# Fitting a minibinder to a Nudix hydrolase domain

The surface covered by this binder is a patchwork of loops, strands and short stretches of helix, with charged side chains in some parts and nonpolar ones in others. It belongs to a Nudix hydrolase domain-containing protein, and the binder is a helical miniprotein of 92 residues.

Target sequence: MAIALSCGLVLLNEDAEILLAHATETRHWDIPKGAPEPGESDREAALRETREETGLVLAPHTLIELGRFALRRGKDVHLFATRLRRADISLNALICTSMFASYHSGRLIPEMDAYRWASADDVPHYASQSLARLFAVALPLAEIHARLLAAGR

Starting binder: MTKKEKQEIEDIALEVVLEAKKEAKKQGYKKNSPEFWAEMRKLVEKYAKEQAKNPKYEALFKSDEAKEFFKQLSELVAAHEKKVGKIQAEQQ

Computed backbone of the complex, before any changes:
């Protein structure tokens, strides 16, 4: 049985809020993530997807590994995390250079069209049900934040 | 357009945006100012045009899909200039 894999980035600020990006023409907000390309490590894929979906170029060594998790039946995610101060990122400067054909118009539009910080309490309001469950149960944001602080981030 | 061609266009677009950011910063524009994004738009259009002249990508850039992609990329960059200018005016 083949399981689809996405590699993604959990980016937290000093208040343990997570960076979410709005998936254009959906109701869901997501972390930057996507499938690895041939010859690419999962860490490299998470960094590339972050560049493509937010424009952020992160130093490779700043990531800690969170592990591989079942997001839903047939889909796993391999997650990495880092921490930046809110002042180091201007949300209105983030840009998604990955595009798709609009489901409504057929025109090319960015895959992500808005960005926000979300607290742990906000995540179920914005994220998909499966992603919200992951952060509610397996990976509470406060625990990820504590792990980042312990790693000197 | 094939999956490979789409990924190639997106790789070129990312390279163009990153090179434009590097150059606009080198020219001394204040990070994330309206002036920075105005220069970004000019550089993105310039660098995409230069990539279209690369013999490696000649067939790719003749497609209507590639032309539409880079048009939308330029418009996305232009929207950032407008957004940043509005935010700065509201903070005055």
């Amino acid at each position: 049985m083949a399981i689809a894999l996405s590699c993604g980035l959990v980016l937290l600020n000093e208040d343990a809020e997570i960076l979410l990006a709005h998936a254009t023409e959906t109701r869901h907000w997501d972390i930057p993530k996507g499938a690895p390309e041939p010859g690419e490590s999962d860490r490299e894929a998470a960094l590339r997807e972050t560049r493509e979906e937010t424009g952020l170029v992160l130093a490779p060594h700043t990531l800690i590994e969170l592990g591989r998790f079942a997001l839903r039946r047939g889909k796993d995610v391999h997650l990495f995390a880092t921490r930046l101060r809110r002042a180091d990122i201007s949300l209105n400067a983030l840009i998604c250079t990955s595009m798709f054909a609009s489901y409504h118009s057929g025109r090319l539009i960015p895959e992500m069209d808005a960005y926000r910080w979300a607290s742990a309490d906000d995540v179920p309001h914005y994220a998909s049900q499966s992603l919200a469950r992951l952060f509610a149960v397996a990976l509470p944001l406060a625990e990820i934040h504590a792990r980042l602080l312990a790693a000197g981030r | 357009m094939t999956k490979k061609e789409k990924q190639e266009i997106e790789d070129i677009a990312l390279e163009v945006v990153l090179e434009a950011k590097k150059e606009a910063k080198k020219q001394g524009y204040k990070k994330n100012s309206p002036e920075f994004w105005a220069e970004m738009r000019k550089l993105v259009e310039k660098y995409a045009k230069e990539q279209a002249k690369n013999p490696k990508y000649e067939a790719l850039f003749k497609s209507d899909e590639a032309k539409e992609f880079f048009k939308q990329l330029s418009e996305l960059v232009a929207a950032h200039e407008k957004k940043v200018g509005k935010i700065q005016a509201e903070q005055q």

On the target, the site takes in the helical residues R48, R51 and E52, along with E37, G55 and V57 in loops. A second stretch runs from S90 through the helical N92 and A93, along a loop from L94 to S98, and into a strand at M99. The strand residues R107, L108, P110 and D113 complete it.

All structures and binding outcomes here were predicted by computer, and none was measured. Each variant was made from, and compared with, the best design up to that point, called the parent. The starting binder could not be placed reliably on the target, so its contacts were unknown.

## 1. V17H

This replacement put a larger, polar histidine in place of a valine in the binder's first helix, with no known target partner. The predicted outcome of V17H for engagement of the target was a loss. The variant had no dependable placement either, so contacts could not explain the result, and the starting design remained the parent.

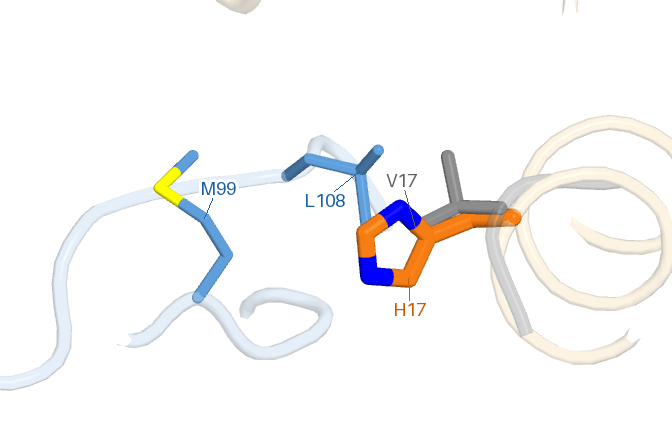
V17H on superimposed binders, with the old side chain in gray, the new one in orange, and target residues M99 and L108 in blue. Here and below, any dashes link polar atoms that lie close in one sampled model; the text counts only contacts that most of the models share.

## 2. F69A/K83S

Two side chains in the binder's fourth helix, both with unknown contacts, were shortened, removing an aromatic ring and a positive charge. For mutant F69A/K83S, modelled target binding was diminished. Its position on the target stayed uncertain, and the loss could not be assigned to either replacement.

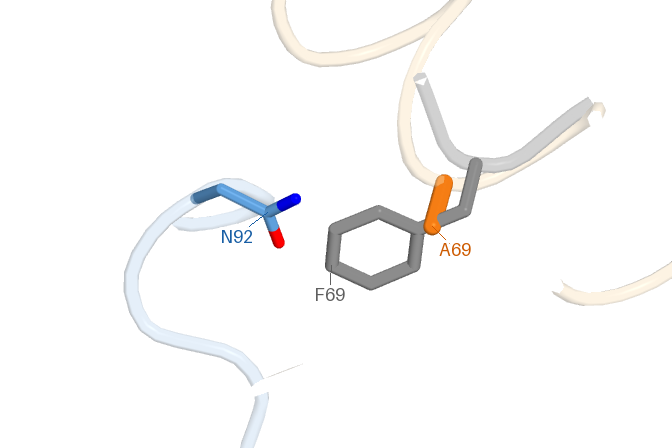
F69A on superimposed binders, with target residue N92.

## 3. K6Y/E10Y

Tyrosines replaced a lysine and a glutamate one turn apart in the binder's first helix, neither with an established partner. With K6Y/E10Y in place, the target was predicted to be engaged less well than by the parent. No trustworthy arrangement emerged to show why, and the pair was dropped.

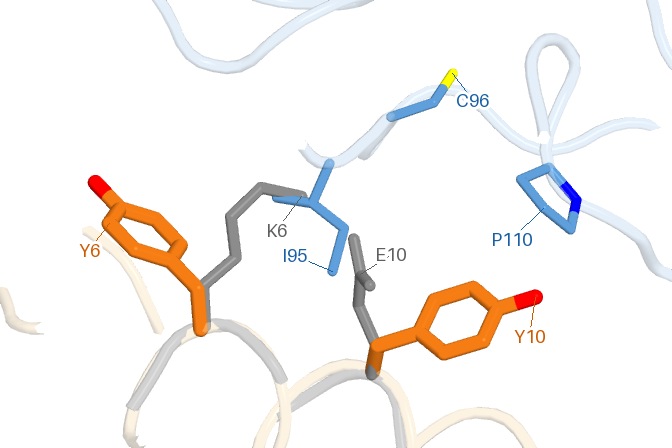
K6Y/E10Y on superimposed binders, with target residues I95, C96 and P110.

## 4. Q7Y/H80R

This variant added an aromatic ring to the binder's first helix and a long, positively charged side chain to its fourth, again at positions with undefined contacts. Set against Q7Y/H80R, the parent was expected to be the better binder. The complex remained too uncertain to interpret, and either replacement could have been responsible.

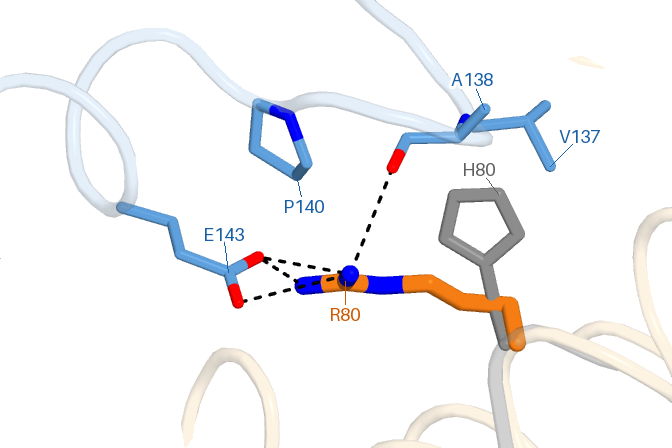
H80R on superimposed binders, with target residues V137, A138, P140 and E143.

## 5. N32M/Q72H

An asparagine in a binder loop became a nonpolar methionine, and a glutamine in the fourth helix became histidine. What the originals touched was unknown. The N32M/Q72H variant lost predicted affinity for the target. It too lacked a reliable binding orientation, leaving the cause open.

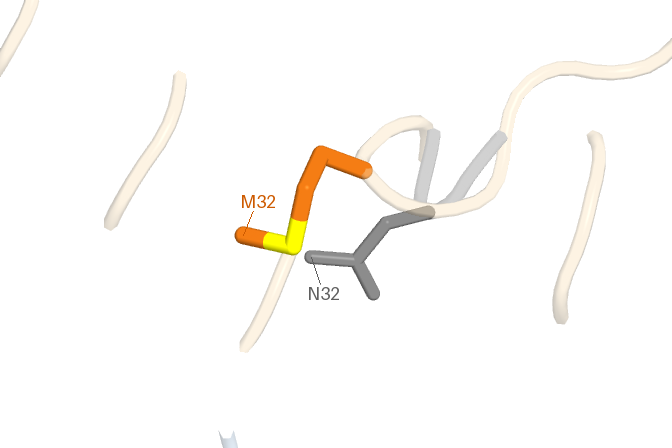
N32M on superimposed binders, with no target residue near enough to be drawn.

## 6. N32H/E68P

The same loop asparagine became histidine, while proline replaced E68, another binder residue without assigned contacts. The computed outcome of N32H/E68P was a loss of target engagement, and placement was still doubtful. Proline lacks a backbone amide hydrogen and may have disturbed the fourth helix, but its effect was not separated from that of the histidine.

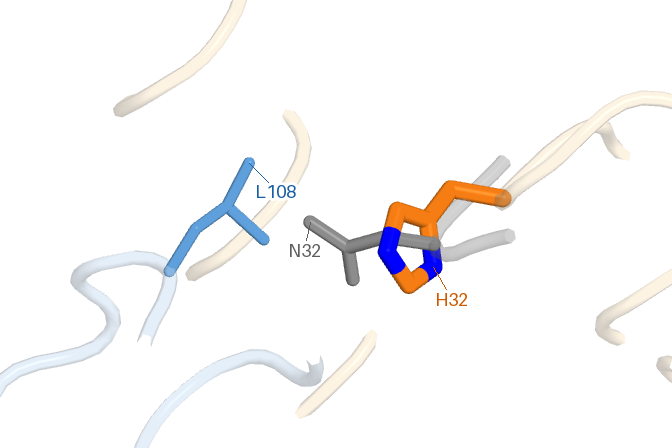
N32H on superimposed binders, with target residue L108.

## 7. H80Y

Here the binder's H80, whose partners were still unknown, was changed alone to the larger aromatic tyrosine. In mutant H80Y, predicted binding to the target was diminished. No contacts could be trusted to account for this, and the starting design was retained.

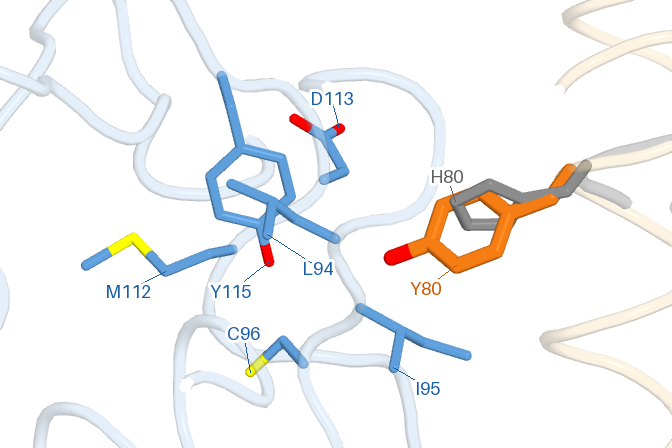
H80Y on superimposed binders, with target residues L94, I95, C96, M112, D113 and Y115.

## 8. H80Q

Glutamine replaced the same histidine, keeping its ability to form hydrogen bonds but exchanging the ring for a flexible chain. With H80Q in place, the target was engaged better than by the parent, according to the prediction.

The binder now had a well-defined position, in which Q80 formed a hydrogen bond to the backbone of target N92. Since tyrosine had fared worse than histidine, a reasonable inference is that this spot suited a slender side chain able to adjust its reach. H80Q was carried forward as the parent.

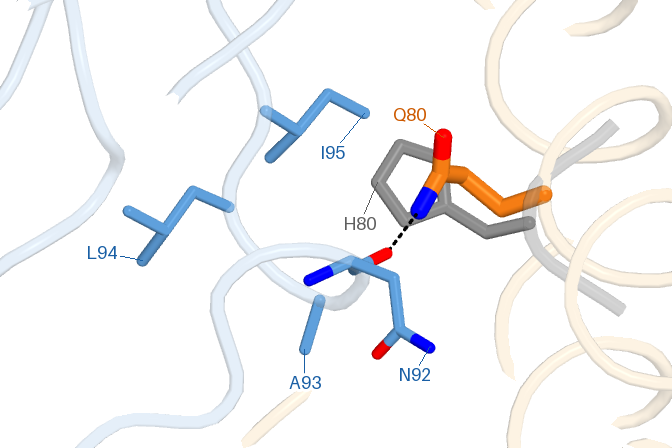
H80Q with target residues N92, A93, L94 and I95.

## 9. L76S

The binder's L76, one turn from Q80 in the fourth helix, rested against target I95 and P110. It was replaced with a small, polar serine. Compared with L76S, the parent was predicted to be by far the better binder.

The variant could no longer be placed with confidence. Isoleucine and proline offer hydrocarbon surfaces that leucine can shield from water, and serine was probably too short and too polar to do that job. Leucine stayed.

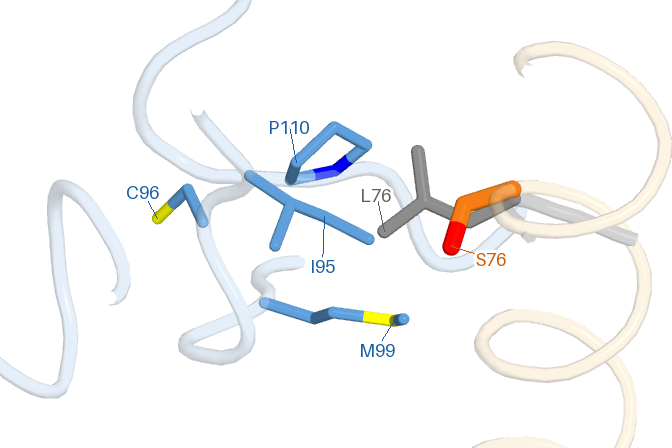
L76S on superimposed binders, with target residues I95, C96, M99 and P110.

## 10. E10K

This replacement reversed a charge in the binder's first helix. E10 lay against target S98 and formed hydrogen bonds to it and to the backbone of M99, but it also sat close to the target's negatively charged E52 and E111. The E10K variant gained predicted affinity.

K10 made a salt bridge with target E52 and still touched S98, although the hydrogen bonds to S98 and M99 were gone. Elsewhere, binder L73 met target T97, binder Q80 met I95, and binder L76 exchanged its contact with I95 for one with M99. The binder's K6 lost a hydrogen bond to the M99 backbone. Turning repulsion into attraction probably outweighed the lost bonds, and this variant became the parent.

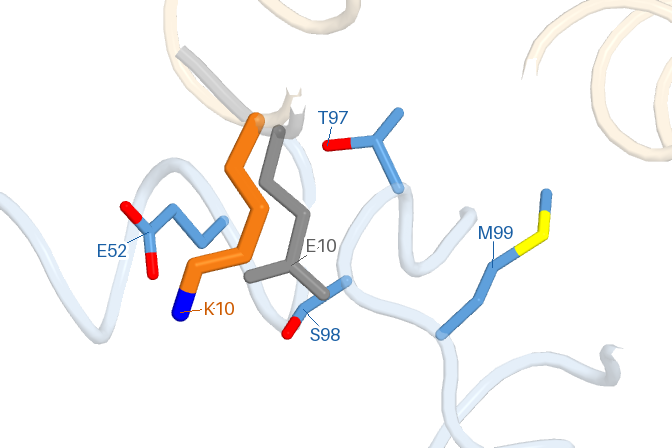
E10K with target residues E52, T97, S98 and M99.

## 11. K10Y

Tyrosine next replaced the binder's K10, which paired with target E52 and leaned on S98. The predicted outcome of K10Y for target engagement was a large loss.

The binder's placement became uncertain again. Tyrosine can pack and donate a hydrogen bond, but it cannot form a salt bridge. With both glutamate and tyrosine inferior to lysine, positive charge seemed valuable here, and the bulky ring may also have fitted poorly. K10 was kept.

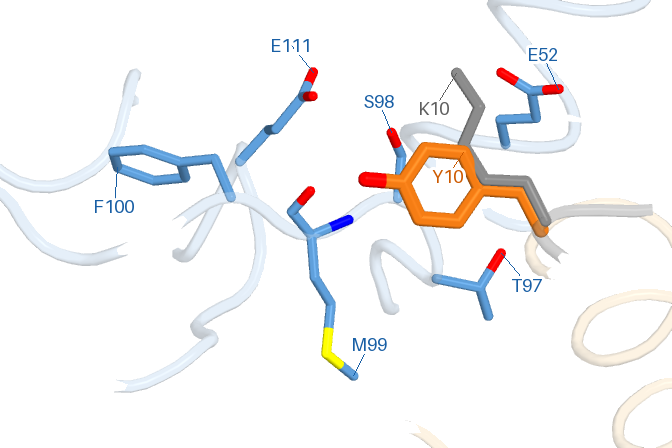
K10Y on superimposed binders, with target residues E52, T97, S98, M99, F100 and E111.

## 12. K31E

Glutamate replaced K31, a binder loop residue that made no consistent contact with the target. For mutant K31E, modelled target binding was greatly enhanced.

E31 settled against target A93, binder K21 gained a hydrogen bond to the A93 backbone, and binder L76 regained target I95. In exchange, binder N32 let go of target N92 and A93, and binder L73 left T97. Alanine has no charge to attract a glutamate, so the new direct contact hardly explains the size of the gain. Perhaps the charge reversal repositioned the loop and helped K21 reach the target. K31E joined H80Q and E10K in the parent.

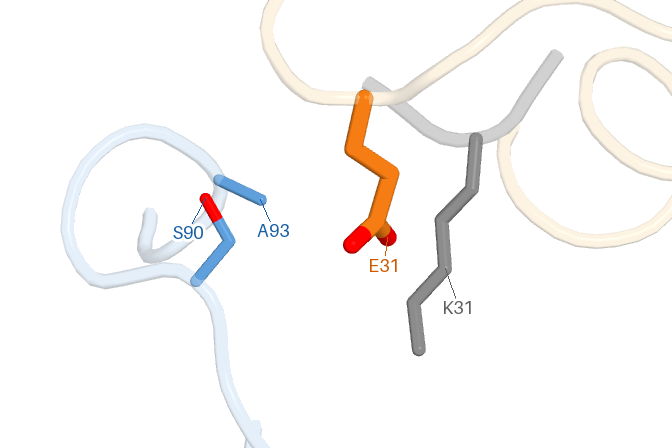
K31E with target residues S90 and A93.

## 13. S33T/Q80M

The binder's S33, a loop residue with no lasting target contact, became threonine. Its Q80, hydrogen-bonded to the backbone of target N92, became methionine. With S33T/Q80M in place, the target was predicted to be engaged better than by the parent.

M80 gave up the hydrogen bond and nestled against target A93, while T33 still found no steady partner. Binder L73 returned to target T97, and binder I87 reached N92. Methionine is flexible like glutamine but nonpolar, and it may have let the fourth helix sit more snugly. Neither replacement was tested alone, however, so the credit belongs to the pair. Both were carried forward.

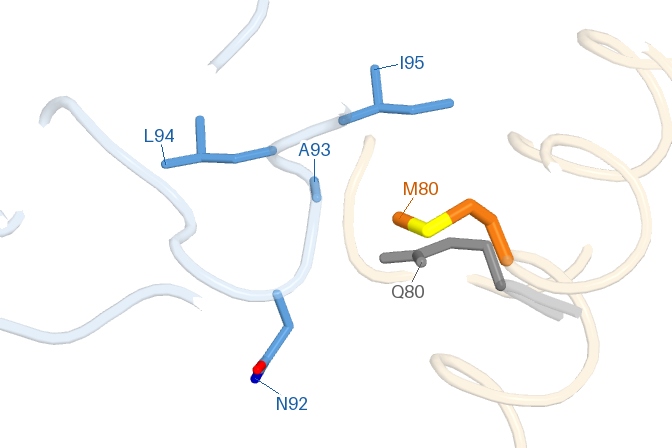
Q80M with target residues N92, A93, L94 and I95.

## 14. M80W

The binder's M80, in contact with target A93, was enlarged to tryptophan. Against M80W, the parent was expected to be much the stronger binder.

W80 formed a hydrogen bond to the backbone of target L94 and pressed on I95 and D113, but binder L73 and I87 lost their contacts with target T97 and N92. Those two binder residues flank position 80 along the same helix, which suggests that the rigid ring shifted the helix. A side chain can gain contacts of its own while the interface as a whole suffers. Methionine was retained.

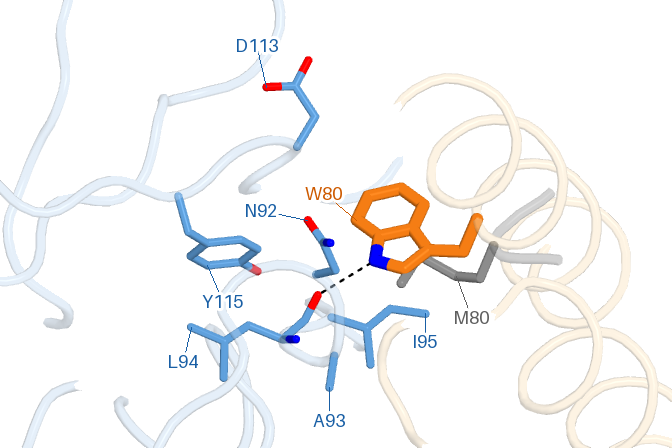
M80W with target residues N92, A93, L94, I95, D113 and Y115.

## 15. F69V/I87K

In the binder's fourth helix, valine replaced F69, which lay against target M99 and L108, and lysine replaced I87, which touched target N92. The F69V/I87K variant lost a great deal of predicted affinity.

V69 only grazed L108, whereas K87 still reached N92. Binder E68 picked up a contact with L108, but binder K21 and E31 both lost their hold on target A93. Removing the ring from a nonpolar patch is a plausible cause, although the added charge could also have contributed. Neither replacement was kept.

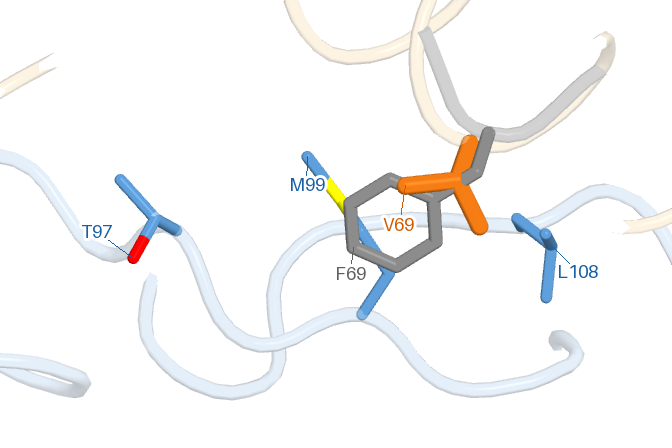
F69V with target residues T97, M99 and L108.

## 16. Q72I

Isoleucine replaced the binder's Q72, which shared target M99 and L108 with F69. The computed outcome of Q72I for engagement of the target was a large loss.

No reliable complex remained from which to read the cause. Isoleucine is hydrophobic like those neighbours, but it branches close to the backbone and is shorter than glutamine, so its shape may have been unsuitable. The parent was unchanged.

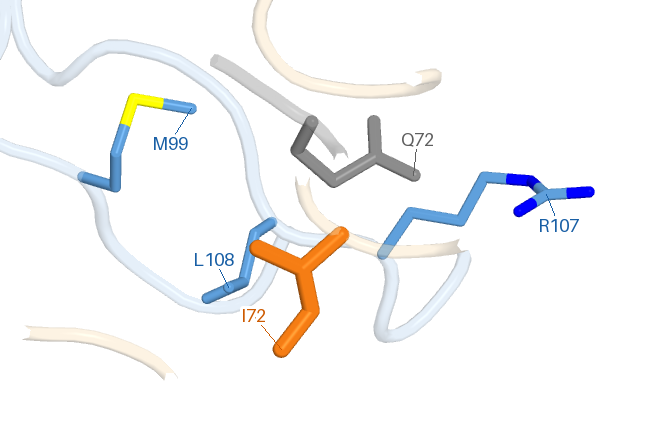
Q72I on superimposed binders, with target residues M99, R107 and L108.

## 17. K10Y/K21Q

Two lysines in the binder's first helix were replaced with neutral residues. K10 had formed the salt bridge with target E52 and touched S98, and K21 had donated a hydrogen bond to the backbone of target A93. In mutant K10Y/K21Q, predicted binding was sharply diminished.

The variant had no dependable placement and was discarded. K10Y alone had caused a large loss in an earlier parent and may have been enough here, so the result says little about K21Q.

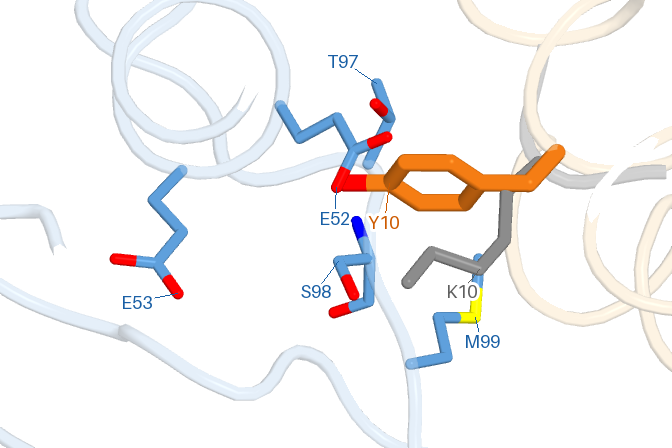
K10Y on superimposed binders, with target residues E52, E53, T97, S98 and M99.

## The resulting design and what the target wants

The best design overall was variant 13, which carried E10K/K31E/S33T/H80M relative to the start, with position 80 having passed through glutamine. It was predicted to bind far better than the starting design, and its interface was modelled with confidence.

Final binder: MTKKEKQEIKDIALEVVLEAKKEAKKQGYKENTPEFWAEMRKLVEKYAKEQAKNPKYEALFKSDEAKEFFKQLSELVAAMEKKVGKIQAEQQ

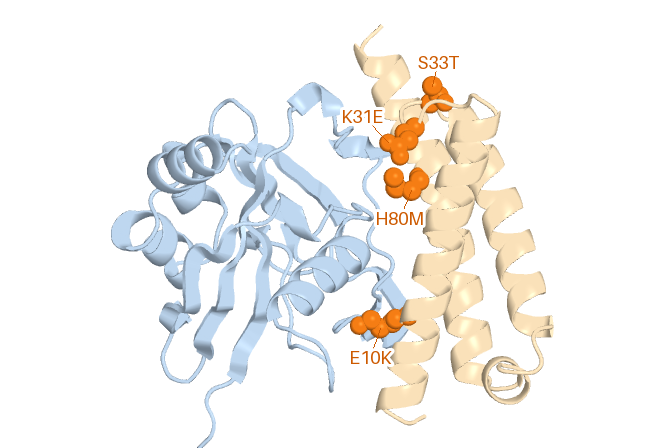
The whole final complex, with the target in pale blue, the binder in pale orange, and side chains that differ from the start as orange spheres.

The binder's first and fourth helices carried most of the interface. In the first, the predictions favor a positive side chain at position 10, facing target E52, over an acidic or aromatic one. Binder Q7 touched target E37 and formed a hydrogen bond to E52, while binder L14, V17 and L18 lay against target R51 and E52, T97, and V57, respectively. The binder's D11 remained near the like charge of E52, but no replacement was tried there.

Target A93 was surrounded by binder K21, E31, W37 and M80, with W37 also reaching target I95. Here the predictions strongly favor glutamate over lysine at binder position 31, possibly in part because it helps K21 bond to the target backbone.

Along the binder's fourth helix, they favor leucine over serine at 76, against target I95 and P110, and glutamine over isoleucine at 72, against M99 and L108. A large nonpolar residue at 69 also appears preferable, though it was changed only in pairs. Position 80 seems best served by a neutral, flexible side chain such as methionine or glutamine. The changes to avoid, as far as these predictions go, are bulky rings at binder positions 10 and 80, branching near the backbone at 72, and shrinking the side chains that cover the target's nonpolar patch.